The target was the phospholipase A2 inhibitor of Bothrops jararacussu.

Target sequence: DEVDPDRKLLNSLIDALMHLQREFANLKGSFLIVHKARSFGSGSERMYVTNKEIKNFEALRQICEQADGHIPSPQLENQNKAFANVLERHGKEAYLVVGDSANFTNWAAGEPNKAAGACVKADTHGSWHSASCDDNLLVVCEFYFML

Starting minibinder sequence: MSKLKKISNKMEFLISEFEDLPPKSEEGLDILYNLFFLVDEGLEIAEEHLSNNDDDAIDDIQEFFSLVVEVNKFFRIVMQ

Folding the sequences together gives this model.
């Protein structure tokens, strides 16, 4: 019994679980009371988050999928602003995809220019440009807010 | 990819961005709000694996627990 290292590890993980559950229960109660009393400020139901990596479009697609997120696809002015705020904070451009039914667009002057590439990127001001899918840009994923 | 691993991947994204934000900023608090639900969901999944003696989940559980420790530090900073 004592020579089974997997059983010893499982028992230590059970102890760690119980410890984390106790600590989190206290924090949960306090945080939810404070946070529910505040309104969310973004006005969008989407969150744009970077892991700070610099990757091409295909790698971005895989990274976002593996985190249960999506490639950015802003469809409203306030969503594009939230996306742009992330880019401005990091000083880097990022890929986006243009939605099929989106009424909102934010193309820079002279864009889209399909000769520049089949993908789309946003600059730090939130203006959209055609781009090569092989460029290495800031990885930003889109997640939906929990209610 | 396991559900717990996907939760950990999403937590790594949120942790990375939180570290660049003022802790009590609106964006920082929104990230912590979402981290709270991920911790809650992940702890339930880890508990289920451990109650079933699921040896295959050990590495995912260890990774997830290390992320929870980091998130609890963030909650303490914000709630102080």
């Amino acid at each position: 019994d004592e020579v089974d290292p997997d059983r010893k590890l499982l028992n230590s993980l059970i102890d760690a679980l119980m410890h984390l559950q106790r600590e989190f229960a206290n924090l949960k109660g306090s945080f939810l009371i404070v946070h529910k009393a505040r309104s969310f400020g973004s006005g969008s139901e989407r969150m744009y988050v970077t892991n700070k990596e610099i990757k091409n479009f295909e790698a971005l697609r895989q990274i976002c999928e593996q985190a249960d997120g999506h490639i950015p696809s802003p469809q409203l002015e306030n969503q594009n602003k939230a996306f742009a705020n992330v880019l401005e904070r990091h000083g880097k451009e990022a890929y986006l995809v243009v939605g099929d039914s989106a009424n909102f667009t934010n193309w820079a002057a002279g864009e889209p220019n399909k000769a520049a590439g089949a993908c789309v990127k946003a600059d730090t001001h939130g203006s959209w440009h055609s781009a090569s899918c092989d460029d290495n840009l800031l990885v930003v994923c889109e997640f939906y807010f929990m209610l | 990819m396991s559900k717990l691993k996907k939760i950990s991947n999403k937590m790594e994204f949120l942790i990375s961005e939180f570290e660049d934000l003022p802790p009590k900023s609106e964006e920082g608090l929104d990230i912590l709000y979402n981290l709270f639900f991920l911790v809650d969901e992940g702890l339930e999944i880890a508990e289920e694996h451990l109650s079933n003696n699921d040896d295959d989940a050990i590495d995912d559980i260890q990774e997830f627990f290390s992320l929870v420790v980091e998130v609890n530090k963030f909650f303490r900073i914000v709630m102080q």

All structures and binding outcomes described here were computed predictions; none was measured at the bench.

The first mutant carried F36Y in the binder's second helix, where Phe36 lay against target Phe24, Lys28 and Leu32. Its predicted effect on binding was essentially null, so the starting sequence remained the working design. Tyr36 kept the same neighbors, suggesting that the hydroxyl was tolerated but added little.

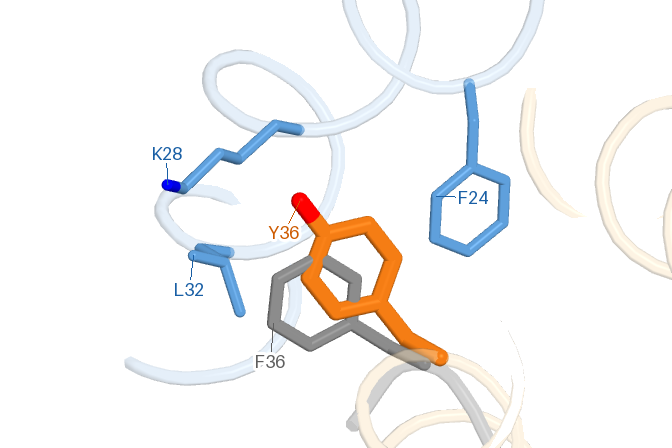
F36Y beside target Phe24, Lys28 and Leu32, with the old side chain gray, the new one orange and target residues blue. Dashes in these pictures mark polar contacts in a single prediction; the text counts only contacts that most of the models share.

Next came F13I, E17L and D40Y together. In the binder's first helix, Phe13 nestled among target residues including Val49, Ile63 and Phe143, while Glu17 paired with target Arg89 and His90. Asp40, in its second helix, formed a salt bridge to target Lys28. Predicted affinity fell sharply relative to the working design. The mutant could not be placed reliably on the target. Losing an aromatic anchor and two charge pairs plausibly explained this, although their shares could not be separated.

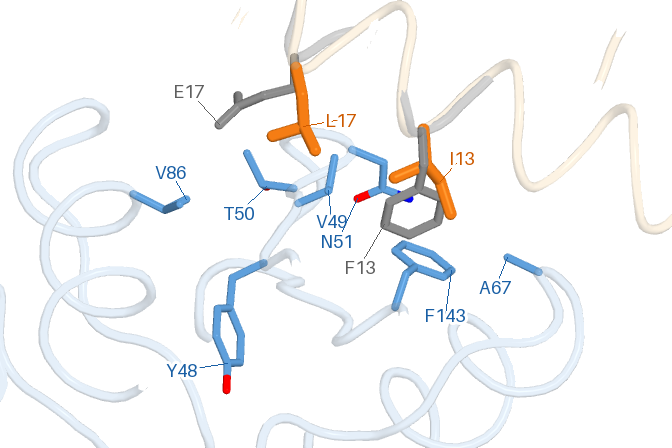
F13I and E17L, overlaid on the earlier design's pose, near target Val49, Val86 and Phe143.

F13V altered only the binder's ring in that largely hydrophobic pocket. Versus the working design, it was predicted to bind worse. Again no dependable binding mode emerged; valine was probably too short to fill the space.

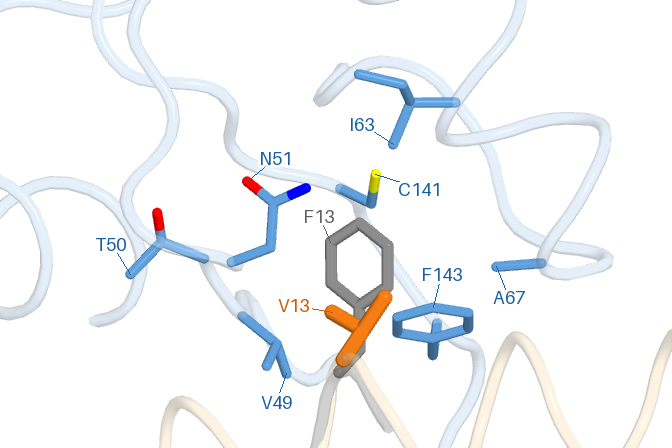
F13V amid target Val49, Ile63, Ala67 and Phe143.

F75Y added a hydroxyl to a ring in the binder's third helix that rested on target Leu27 and Phe31. The computed verdict was no appreciable change. Tyr75 hydrogen-bonded to the backbone of both residues, perhaps only repaying the cost of stripping water from the hydroxyl.

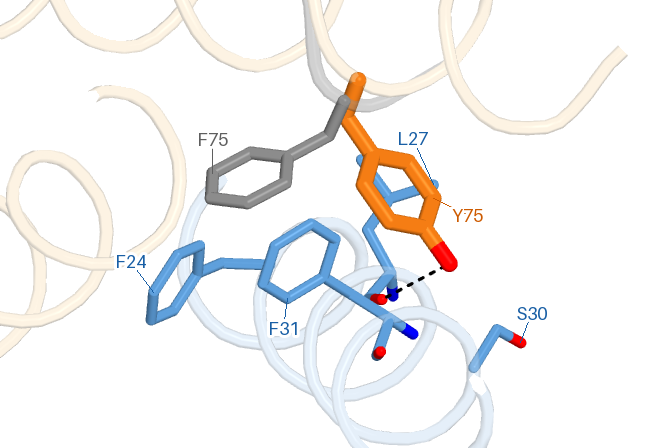
F75Y beside target Leu27, Ser30 and Phe31.

V69F enlarged a side chain on the same binder helix that only grazed target Leu20. With it, the binder was expected to hold the target about as firmly as before. Phe69 reached target His19 and Leu20, but the extra contact apparently brought no net benefit. The working design was still the starting sequence.

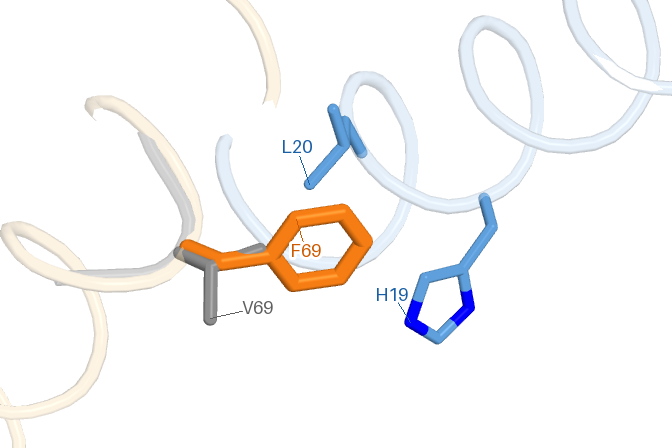
V69F next to target His19 and Leu20.

D55I, N72M and M79L were combined along the binder's third helix. Asp55 had sat near the like-charged target Asp6, Asn72 against target Leu27, and Met79 against target Ser30 and Phe31. The modelled hold was tighter, and this mutant became the working design. Ile55 now lay on target Asp6, Met72 spanned target Glu23, Phe24 and Leu27, and Leu79 touched target Ser30. Relief of charge repulsion was a plausible contributor, but this mutant alone could not apportion the credit.

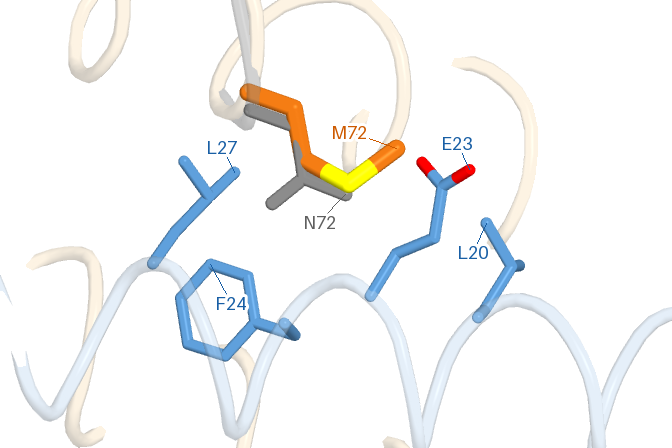
N72M among target Glu23, Phe24 and Leu27.

D30A removed a carboxylate from the binder's second helix, where Asp30 paired with target Arg38 and touched target Phe145. The predicted effect was negligible, and the replacement was not kept. Ala30 made only glancing contact with that ring, so the salt bridge seemed dispensable in this setting.

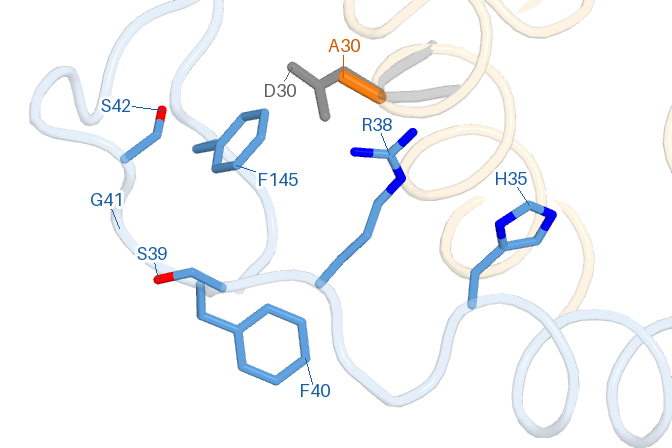
D30A near target Arg38, Gly41 and Phe145.

Another mutant combined M1Y, L43H and F65L. The binder's terminal Met1 had touched target Gln66, its second-helix Leu43 target Leu17 and Gln21, and its third-helix Phe65 target Leu13, Ala16, Leu17 and Leu20. Computed affinity was neither clearly raised nor lowered, and the working design stood. Tyr1 and His43 retained their partners, while Leu65 kept only target Leu17 and Leu20. New contacts from binder Ala46, Val69 and Val78 may have compensated.

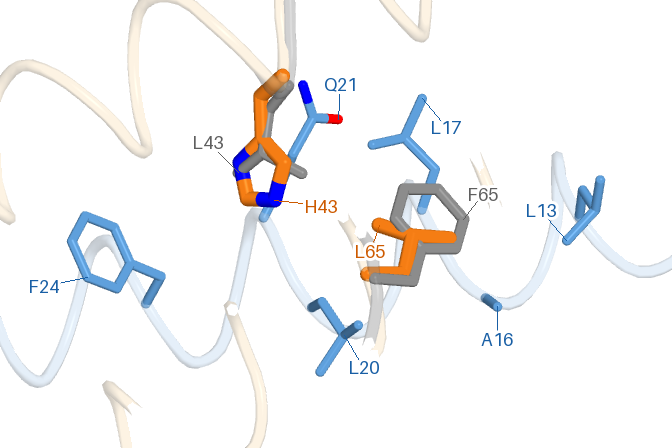
F65L and L43H along target Leu13, Leu17, Leu20 and Gln21.

S16R replaced a serine in the binder's first helix whose backbone hydrogen-bonded to target Lys52. The mutant was predicted to bind about as well as the working design and was set aside. Arg16 preserved that bond and added one to the backbone of target Asn51, possibly offset by the cost of ordering a long side chain.

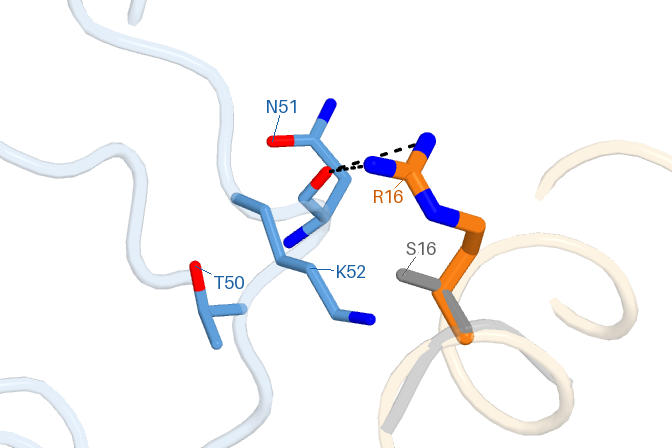
S16R beside target Thr50, Asn51 and Lys52.

F36M exchanged the binder ring lying on target Phe24, Lys28, Phe31 and Leu32 for a flexible thioether. The prediction was a gain in binding, and the replacement entered the working design. Met36 kept all those partners except Phe31, which binder Val78 now touched. Since tyrosine had been neutral here, a slimmer, more pliable side chain may have let the helices settle together better.

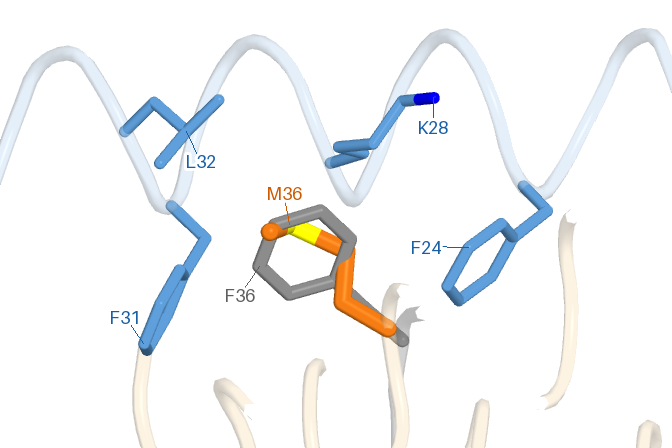
F36M against target Phe24, Lys28, Phe31 and Leu32.

E17S shortened the binder glutamate that touched target Val49, formed a salt bridge to Arg89 and hydrogen-bonded to His90. With it, the binder was expected to hold the target less firmly. Ser17 scarcely reached target Val49 and Thr50. Binder Glu27 took up the pairing with target Arg89, but apparently could not make good the lost network.

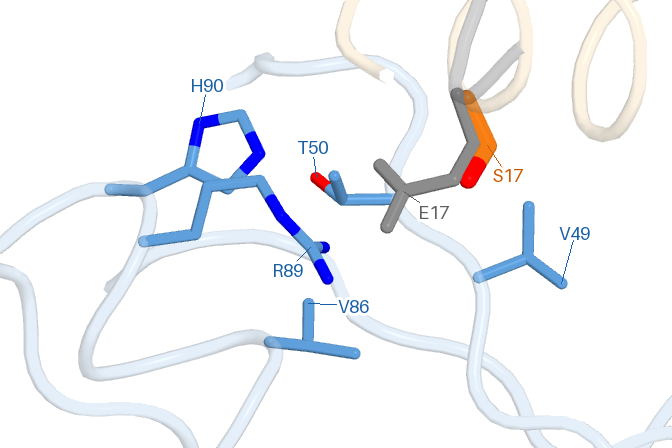
E17S facing target Val49, Arg89 and His90.

M72N restored the binder's original asparagine where methionine had covered target Leu20, Glu23, Phe24 and Leu27. The modelled hold tightened, making this the working design. Asn72 still touched target Glu23 and Leu27 and hydrogen-bonded to the former, suggesting that an amide better suited this acidic neighbor. The earlier triple mutant therefore probably owed its gain to D55I, M79L or both.

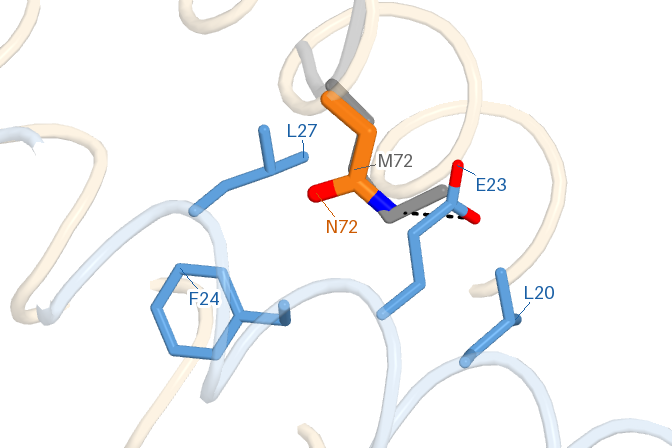
M72N beside target Glu23, Phe24 and Leu27.

I58K put a charge in the binder's third helix, where Ile58 met target Asp6, Leu9, Leu10 and Leu13. The predicted effect on binding was unfavorable. Lys58 retained only target Leu9, and binder Gln62 parted from target Leu13. The leucine patch presumably accommodated a charge poorly, and no salt bridge formed to the nearby aspartate.

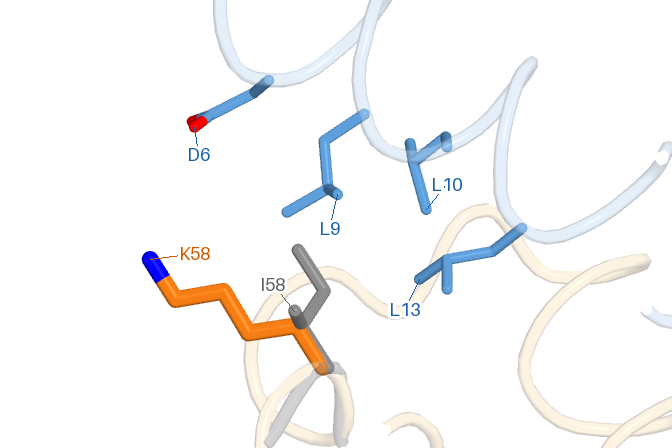
I58K near target Asp6, Leu9, Leu10 and Leu13.

D30V, N72W and L79H were introduced together. Binder Asp30 had engaged target Arg38, Gly41 and Phe145; Asn72, target Glu23 and Leu27; and Leu79, target Ser30, Phe31 and Val34. Computed affinity dropped far below that of the working design. Val30 and Trp72 made none of their predecessors' polar bonds, and His79 only brushed the target. Any of these losses could have mattered, though the neutral D30A argued against blaming the missing carboxylate alone.

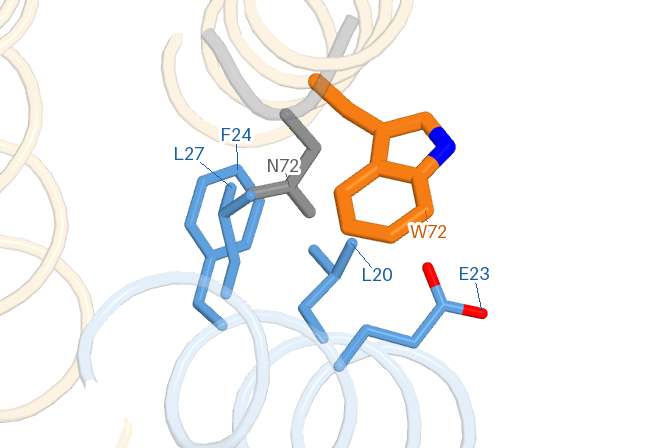
N72W among target Leu20, Glu23, Phe24 and Leu27.

Y33F removed the hydroxyl from a tyrosine in the binder's second helix that lay against target Phe40 and Phe145. Versus the working design, it was predicted to bind far worse. Phe33 kept only target Phe40, and binder Glu26 lost its backbone hydrogen bond to target Arg38. The hydroxyl had shown no hydrogen bond of its own, so the contacts did not fully explain so large a penalty.

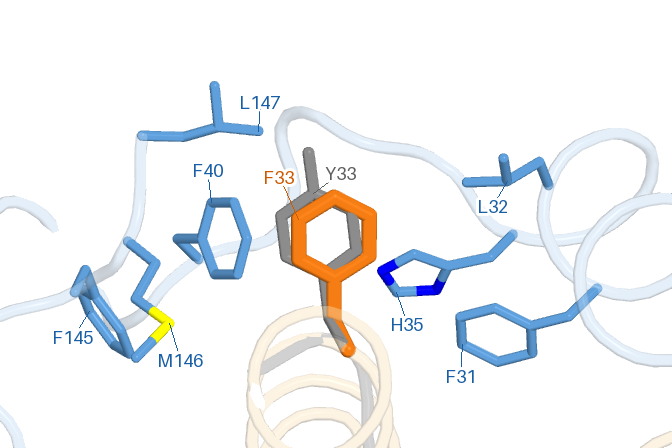
Y33F near target His35, Phe40 and Phe145.

L14I shifted the branch point of a side chain in the binder's first helix that rested on target Val49. The computed verdict was a large loss. Ile14 touched target Met47 instead, while binder Tyr33 and Asn34 lost packing against target Phe145 and Met146, respectively. Branching nearer the backbone may have disturbed the seating of the neighboring helix.

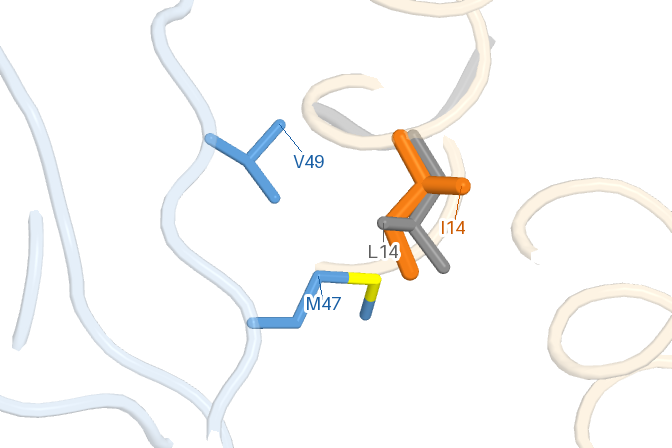
L14I beside target Met47 and Val49.

The best design overall carried F36M, D55I and M79L, and was predicted to bind far better than the start, with a confidently modelled interface.

Final sequence: MSKLKKISNKMEFLISEFEDLPPKSEEGLDILYNLMFLVDEGLEIAEEHLSNNDIDAIDDIQEFFSLVVEVNKFFRIVLQ

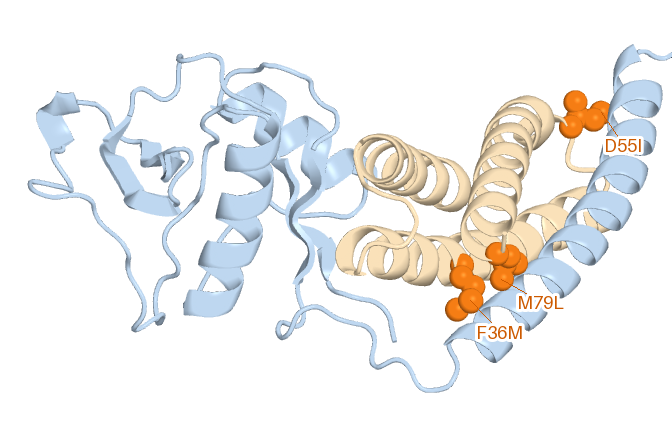
The final complex, with the target pale blue, the binder pale orange and side chains differing from the start as orange spheres.

The predictions favored a binder that matched both the target's strands and its long, leucine-rich helix. On the strand side, the binder was best served by a large aromatic residue at 13, leucine at 14, tyrosine at 33, and a glutamate at 17 reaching target Arg89 and His90. Along the target helix, the preferred binder residues were a flexible, nonpolar methionine at 36, a hydrophobic isoleucine at 58 and a small amide at 72 facing target Glu23. Aliphatic residues at binder positions 55 and 79 were supported only jointly.

The predictions disfavored shrinking binder Phe13 or Glu17, placing lysine against the target's leucine patch, and combining D30V, N72W and L79H. Even the conservative-looking Y33F and L14I were costly, whereas extra contacts from binder positions 16, 69 and 75 brought no clear predicted gain.